# Mutating an antibody Fv against the penicillinase repressor

The target was the penicillinase repressor of Gammaproteobacteria: MSNQGMSPAAMPVLGALEVTVLELVWAQPGISAKQVHETVGRERGVTLNTVQSTLDRLYRKALLEREKVSHAFRYRARVQRETLVAGMISALLGRFTDDNPSTVAAFVEATEQLDEDVVLALESELRARREQKQQ

The starting binder was an antibody Fv: VH: QVQLVQSGAELKKPGASVKLSCKASGYTLTDYDYSWVKQATGQGLEWIGEINPYLGFAYYNEKFKGRATLTADKSTSTAYMELRSLRSEDSAVYFCARIDYANLSTIWGTGTTVTVSS VL: DIQMTQSPSSLSASVGDRVTITCKASDHILISVAWYQQKPGQAPRLLISGAFNLQTGVPSRFSGSGTGKDYTLTISSLQPEDFATYYCQQLFDDPRTFGGGTKVEIK

The predicted pose of the binder on its target:
Amino acid sequence: MSNQGMSPAAMPVLGALEVTVLELVWAQPGISAKQVHETVGRERGVTLNTVQSTLDRLYRKALLEREKVSHAFRYRARVQRETLVAGMISALLGRFTDDNPSTVAAFVEATEQLDEDVVLALESELRARREQKQQ
Amino acid sequence: QVQLVQSGAELKKPGASVKLSCKASGYTLTDYDYSWVKQATGQGLEWIGEINPYLGFAYYNEKFKGRATLTADKSTSTAYMELRSLRSEDSAVYFCARIDYANLSTIWGTGTTVTVSS
Amino acid sequence: DIQMTQSPSSLSASVGDRVTITCKASDHILISVAWYQQKPGQAPRLLISGAFNLQTGVPSRFSGSGTGKDYTLTISSLQPEDFATYYCQQLFDDPRTFGGGTKVEIK
């Protein structure tokens, strides 16, 4: 990903390569940079060094944890995929809905056109957050 | 004992370079990251960058990229920051800090005063 | 860059007072916030990491709270040794920016 800082860093916005690498870590907990590179290196211009720096940046963002095994790190995700996606949606909505209920209505209307699995994941996250607030 | 020892004060002229050191003691240099922070007299803290000496990556605040270079020497257990093309606004105390991402802790060095004057 | 807007810039308080310092991030930072104490002529000292985690050796009168963009450092009963300048720092994205600082002075 060539420009992760093209605007003020918007959390939880991730670059294309960061998302690709994170997807691989979710699929193979304990994956190494070499193993990630074996998968994504087929794309022109993605070097092992780039993969290592991408994993390091995700780790420094607290999205990964790591363990030093022999002479290399093995990486695991700290956040489940569904939780991160739900958090990203929640953060985005907060940016646009502070004082405009019509934005919330437009978002709800748009979600009706999403895949049912995405809608169910969103409902589950919203219910969990409401239950935490009532404790 | 766990320490991060910084080099002594520097007096420089505009246009010169300075290379500051930050020596790790009581632990392995490459187990941690090291950040560098500027504090001009009476001012707040400004992040310069961070080096990962194990992987060899350095990350920079864009304000300092091109003038600052972060390095580490495993054989001497020392992290370095070189700042080139010094100006009077570079006069400040420069801190290094050891970052432990696993335990979410930070240890600061004592700081090195750099004075840039003609 | 993620900006950290810290307030107040200074405050006067008496021993025993409850002190509250806030930092607002310009974007969400996933509780990746540290709080530091700095006395004149000294290096900063880490008080709290991860928005909530009190560091070893830091008195329990210090606490952190917050989520999303809004974070707070609280000193429940100010002591003479607490008169210092306090900084927040976001640790989510580079550059790892600091708040402008809060100088806590004796009243």

All structures and binding effects described here were predicted by computation, and none was measured experimentally. Residues are numbered sequentially along each chain.

The site centred on a helical stretch of the target bearing D56, R57, Y59, R60 and K61. Heavy-chain CDR-H2 lay against this stretch and reached target strand residues K68 and F73. Light-chain CDR-L3 met target R60 and K61, while CDR-L1 reached target M11, A91 and R95. Each round mutated the best design so far, called the parent sequence.

## Round 1: light-chain D94L

Light-chain D94, in CDR-L3, formed a salt bridge with target R60. In essence, D94L pushed predicted binding sharply downward. The variant could not be placed reliably on the target and was discarded. Leucine resembles aspartate in shape but has no charge, so R60 probably needed an acidic partner here.

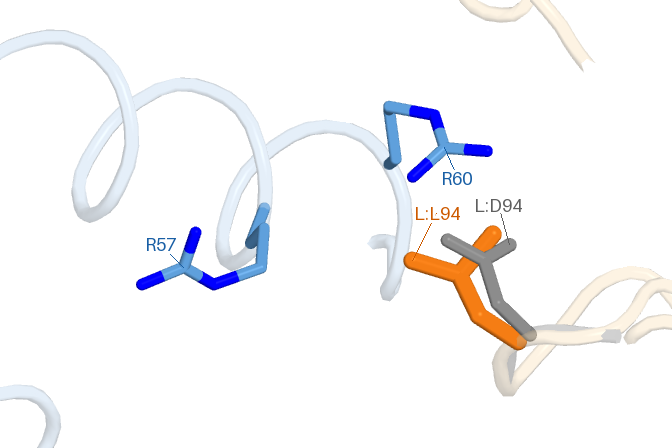
Light-chain D94L overlaid on the parent pose, with the old side chain in gray, the new one in orange and target R57 and R60 in blue. Dashes in these pictures mark polar contacts in a single prediction; the discussion ignores those that don't recur across predictions.

## Round 2: heavy-chain Y59R

Heavy-chain Y59, in CDR-H2, hydrogen-bonded to target D56 and rested against target R57 and R60. Y59R was strongly unfavorable for predicted binding and was not kept. No dependable complex emerged, plausibly because a positive charge had replaced an aromatic ring beside the target's arginines.

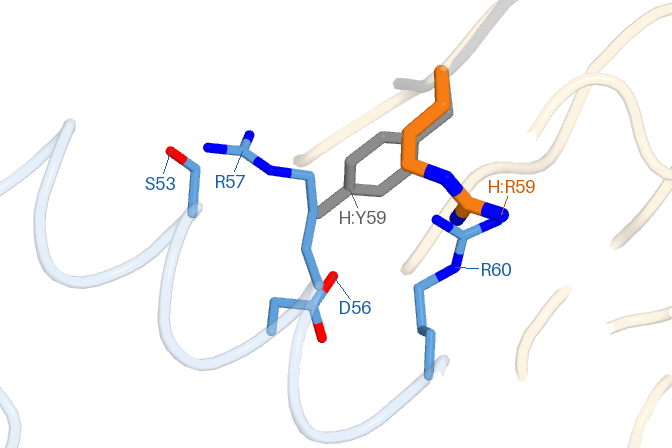
Heavy-chain Y59R overlaid on the parent pose, with target S53, D56, R57 and R60.

## Round 3: heavy-chain E50S and Y54F

In CDR-H2, heavy-chain E50 formed a salt bridge with target R60. Heavy-chain Y54 lay against target K68 and F73 and hydrogen-bonded to the backbone of target H71. For modelled binding, the pair was very harmful, and the parent sequence stayed. The binding geometry became uncertain. Serine lacked the charge and phenylalanine the hydroxyl, and either loss could have been responsible.

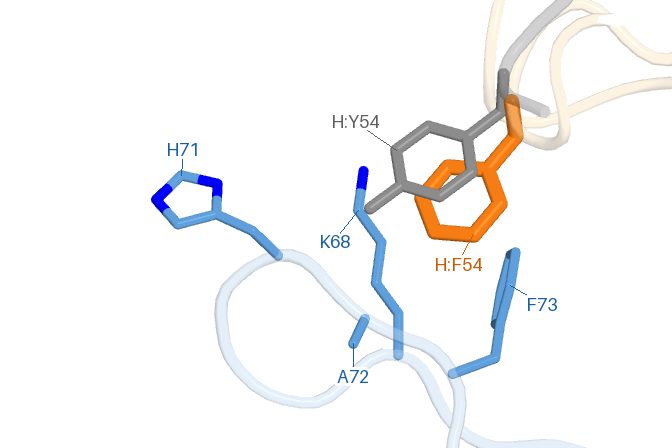
Heavy-chain Y54F overlaid on the parent pose, with target K68, H71, A72 and F73.

## Round 4: heavy-chain F57W and light-chain D27E

Heavy-chain F57, in CDR-H2, covered target helix residues N49, Q52 and S53, while light-chain D27, in CDR-L1, paired with target R95. When both mutations entered the parent sequence, predicted binding was greatly weakened, so neither was retained. Both preserved chemical character while adding size, which suggested crowding, but there was no trustworthy structure to confirm it.

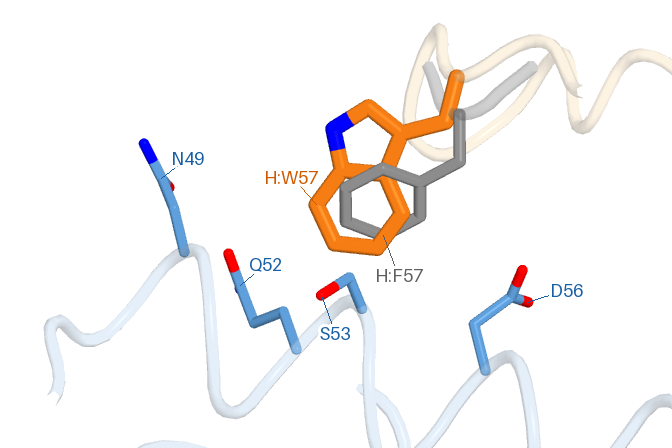
Heavy-chain F57W beside target N49, Q52, S53 and D56.

## Round 5: heavy-chain L55H and light-chain F92M

Heavy-chain L55, in CDR-H2, touched target D56 and F73, and light-chain F92, in CDR-L3, leaned on target K61. Together, the mutations drove computed binding steeply downward and were dropped. The model settled on no clear arrangement. Polar histidine may have suited the F73 ring poorly, or flexible methionine may have supported K61 less well than a flat ring.

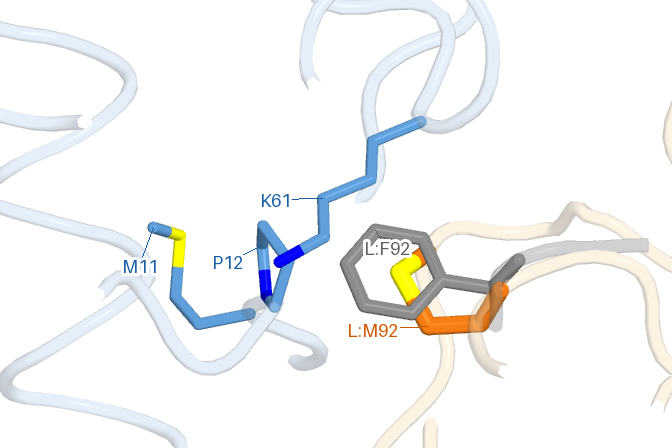
Light-chain F92M beside target M11, P12 and K61.

## Round 6: heavy-chain F57L and light-chain D93S

Heavy-chain F57 lay across target N49, Q52 and S53, and light-chain D93, in CDR-L3, formed a salt bridge with target K61. The combination was unfavorable for predicted binding and was set aside. The Fv shifted, leaving heavy-chain L57 on target S53 and D56 and light-chain S93 without a stable partner. Reduced helix coverage or the lost charge pair could each explain the decline.

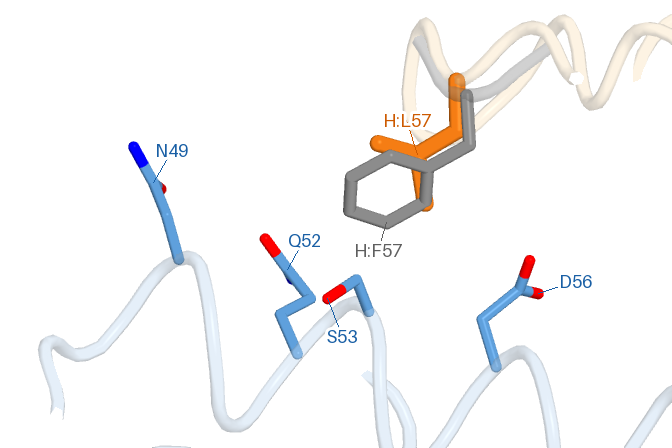
Heavy-chain F57L beside target N49, Q52, S53 and D56.

## Round 7: heavy-chain D33G and E50G

Heavy-chain D33, in CDR-H1, sat near the like charge of target D56, while heavy-chain E50 paired with target R60. For predicted binding, the glycines were severely harmful, and both were rejected. No reliable placement was found. Any relief of repulsion was apparently outweighed, perhaps by losing the R60 salt bridge or by loosening the backbone.

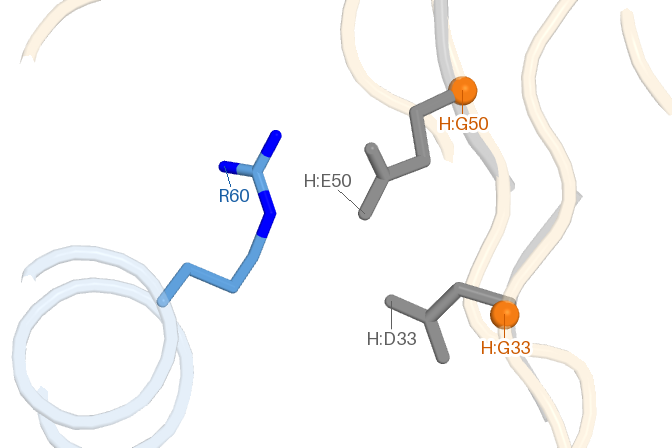
Heavy-chain D33G and E50G overlaid on the parent pose, with target R60.

## Round 8: light-chain R96D

Light-chain R96, in CDR-L3, lay against target R60 despite their shared positive charge. When R96D was introduced, modelled binding was drastically weakened, so arginine remained. The complex was left poorly defined. Arginines can stack on one another, and R96 may also have balanced the acidic binder residues around R60, roles that a short aspartate could not fill.

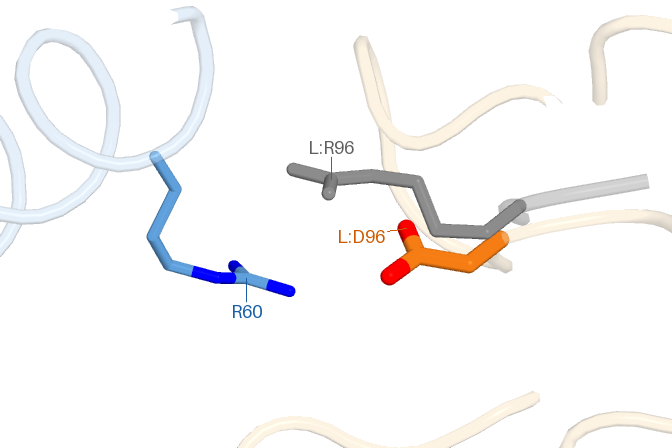
Light-chain R96D beside target R60.

## Round 9: heavy-chain Y54E

Heavy-chain Y54 contacted target K68 and F73 and hydrogen-bonded to the target backbone at H71. Put simply, Y54E pushed predicted binding upward, and it joined the parent sequence. In a shifted pose, heavy-chain E54 formed a salt bridge with K68 and still touched F73. The charge pair probably more than repaid the lost hydrogen bond.

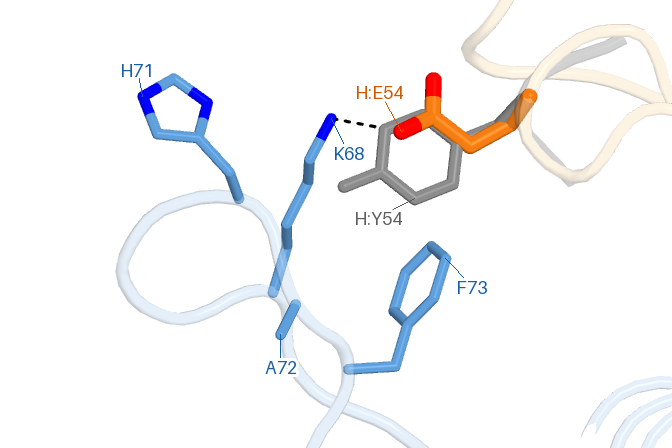
Heavy-chain Y54E beside target K68, H71, A72 and F73.

## Round 10: heavy-chain Y59P and light-chain F92K

Heavy-chain Y59 engaged target D56, R57 and R60, while light-chain F92 now touched target P12 and K61. These mutations were highly unfavorable for computed binding and were discarded. The variant had no convincing docked structure. Proline removed the hydrogen-bonding ring and may have strained the backbone, while lysine may have been repelled by K61.

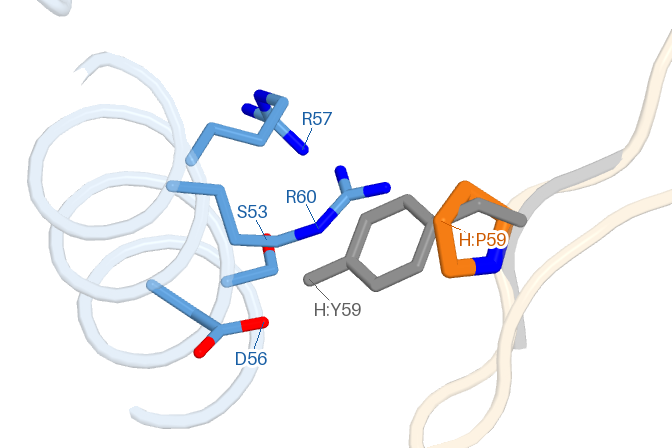
Heavy-chain Y59P overlaid on the parent pose, with target S53, D56, R57 and R60.

## Round 11: heavy-chain E54G and F57L

Heavy-chain E54 paired with target K68 and touched target F73, and heavy-chain F57 covered target N49, Q52 and S53. For predicted binding, the double mutation was harmful, and the parent sequence stood. The glycine made no lasting contact, and the leucine again met target S53 and D56. Both shorter side chains gave up interactions, so either might have contributed.

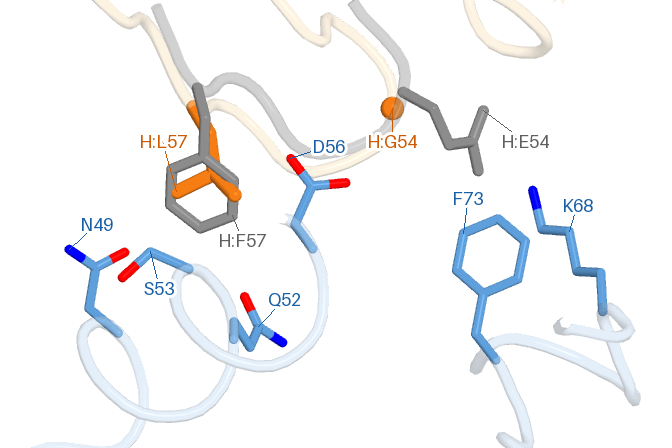
Heavy-chain E54G and F57L with target N49, Q52, S53, D56, K68 and F73.

## Round 12: heavy-chain A102S and light-chain L30F

Heavy-chain A102, in CDR-H3, only grazed target Y59, and light-chain L30, in CDR-L1, rested on target M11. When A102S and L30F were introduced, predicted binding improved, and both were carried forward.

The Fv repositioned. Heavy-chain S102 touched target E65, hydrogen-bonded to the backbone of target R66 and bonded through its own backbone to target R78. Light-chain F30 lay on target G87, where the absence of a side chain could leave room for a ring.

Elsewhere, heavy-chain D31 gained a backbone hydrogen bond to target R66 and a salt bridge with target K68, and heavy-chain D33 paired with R66. Heavy-chain Y101 lost its hydrogen bond to target R60, and light-chain H28 left target A10. The new polar network probably outweighed these losses, although neither mutation could be credited alone.

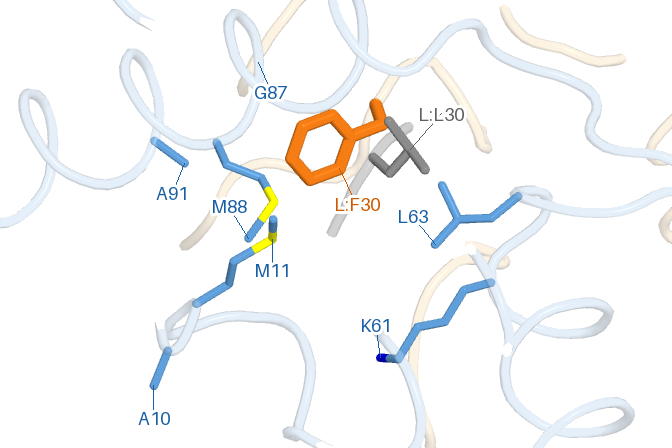
Light-chain L30F with target A10, M11, K61, L63, G87, M88 and A91.

## Round 13: heavy-chain N52E and F57L

Heavy-chain N52, in CDR-H2, hydrogen-bonded to target D56, and heavy-chain F57 spanned target N49, Q52, S53 and D56. Overall, the pair sent modelled binding far downward and was rejected.

Heavy-chain E52 formed a salt bridge with target R66, while the leucine kept only S53 and D56. Heavy-chain Y101 gained a backbone hydrogen bond to target R78, but heavy-chain D31 lost its links to target R66 and K68, and heavy-chain D100 its hydrogen bond to target Y59. The new bonds apparently did not compensate for a disturbed network and thinner packing.

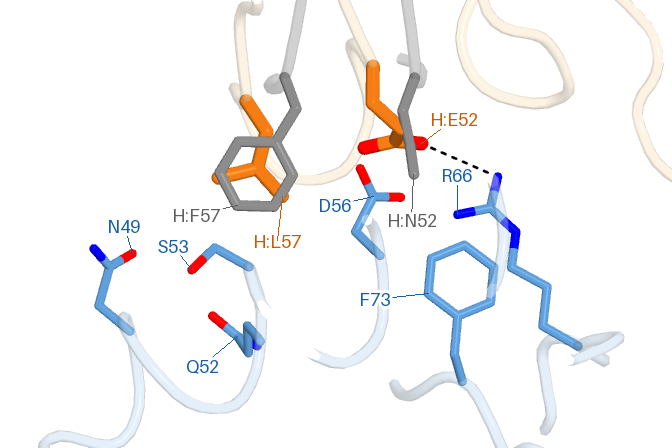
Heavy-chain N52E and F57L with target N49, Q52, S53, D56, R66 and F73.

## Round 14: heavy-chain Y32S and light-chain F92L

Heavy-chain Y32, in CDR-H1, brushed target R66, and light-chain F92 contacted target V13 and K61. The mutations were unfavorable for predicted binding and were not adopted. The serine still brushed R66, but the leucine retained only K61. Heavy-chain D31 lost its bonds to target R66 and K68, and light-chain D93 its salt bridge with K61. One or both rings may have helped position their acidic neighbours.

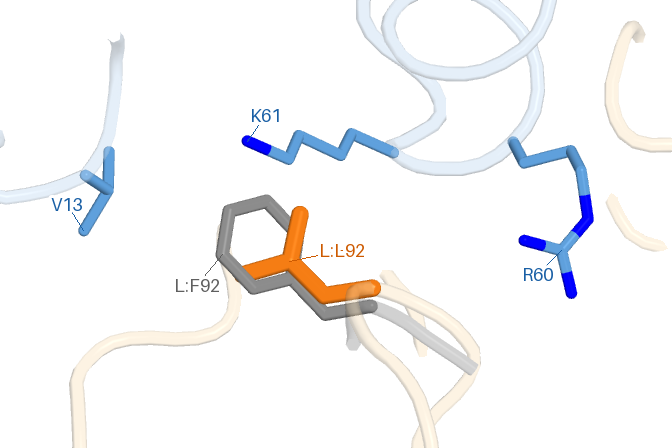
Light-chain F92L beside target V13, R60 and K61.

## Round 15: heavy-chain D33N

Heavy-chain D33 remained near target D56 but now also formed a salt bridge with target R66. For computed binding, D33N was very harmful, so aspartate was kept. No credible pose resulted. Because asparagine is almost the same size but neutral, attraction to R66 likely mattered more than repulsion from D56.

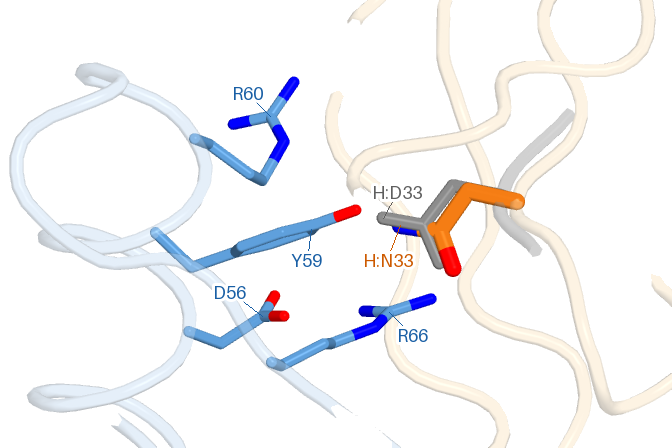
Heavy-chain D33N overlaid on the parent pose, with target D56, Y59, R60 and R66.

## Round 16: light-chain S32T and F92W

Light-chain S32, in CDR-L1, made glancing contact with target K61 and A62, while light-chain F92 rested on target V13 and K61. When both mutations entered the parent sequence, predicted binding improved, and they were retained.

Light-chain W92 lay against target K61 and L63 and made a backbone hydrogen bond to K61. Light-chain T32 only skimmed K61, and light-chain F30 gained contact with target A91. The larger ring plausibly fitted this surface better, although a contribution from threonine could not be excluded.

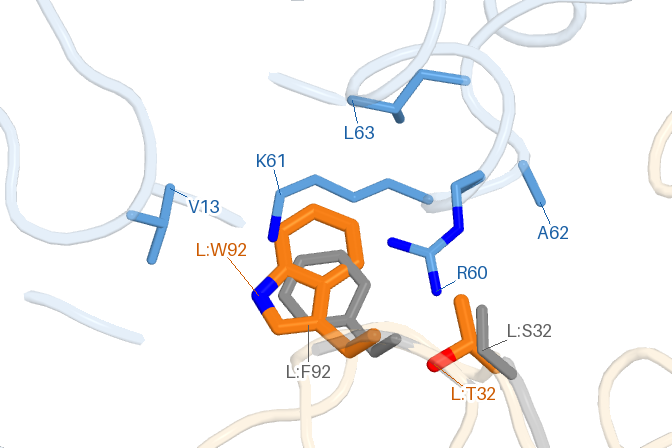
Light-chain S32T and F92W with target V13, R60, K61, A62 and L63.

## The design with heavy-chain Y54E and A102S and light-chain L30F, S32T and F92W

The best design, predicted to bind far better than the starting Fv, was: VH: QVQLVQSGAELKKPGASVKLSCKASGYTLTDYDYSWVKQATGQGLEWIGEINPELGFAYYNEKFKGRATLTADKSTSTAYMELRSLRSEDSAVYFCARIDYSNLSTIWGTGTTVTVSS VL: DIQMTQSPSSLSASVGDRVTITCKASDHIFITVAWYQQKPGQAPRLLISGAFNLQTGVPSRFSGSGTGKDYTLTISSLQPEDFATYYCQQLWDDPRTFGGGTKVEIK

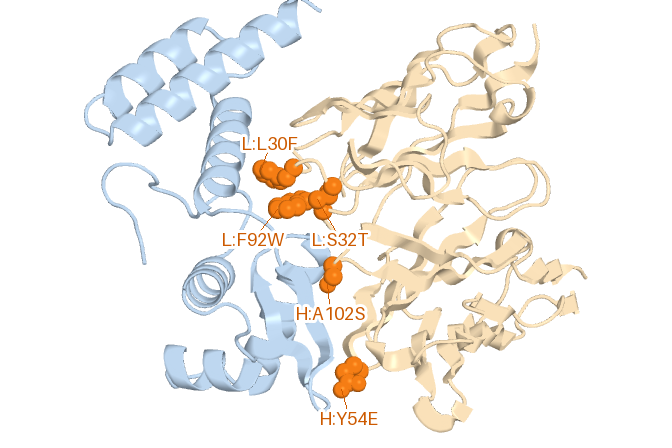
The final complex, with the target in pale blue, the binder in pale orange and side chains that differ from the start as orange spheres.

## What the predictions favored

The predictions favored acidic side chains facing the target's basic residues. Heavy-chain E50 and light-chain D94 met target R60, heavy-chain D33 met target R66, and heavy-chain D31 and E54 met target K68. Light-chain D93 and D27 paired with target K61 and R95, respectively. Single mutations supported this preference most directly at light-chain 94 and heavy-chain 33 and 54.

Aromatic residues supplied much of the packing: heavy-chain F57, Y59 and Y101 along the central helix, light-chain W92 on target K61 and L63, and light-chain F30 on target V13, G87, M88 and A91. Small polar residues at heavy-chain 52 and 102 hydrogen-bonded to target D56 and the target R66 backbone. Among these positions, only heavy-chain 59 was tested alone.

The models disfavored removing salt-bridging acids, placing new positive charge near target R57, R60 or K61, and combinations that traded the rings at heavy-chain 57 or light-chain 92 for nonaromatic side chains. Extra bulk was no guarantee, since the variant carrying heavy-chain W57 also fared poorly. Apparent charge conflicts at light-chain R96 and heavy-chain D33 were best left in place, probably because each residue contributed more than its repulsion cost.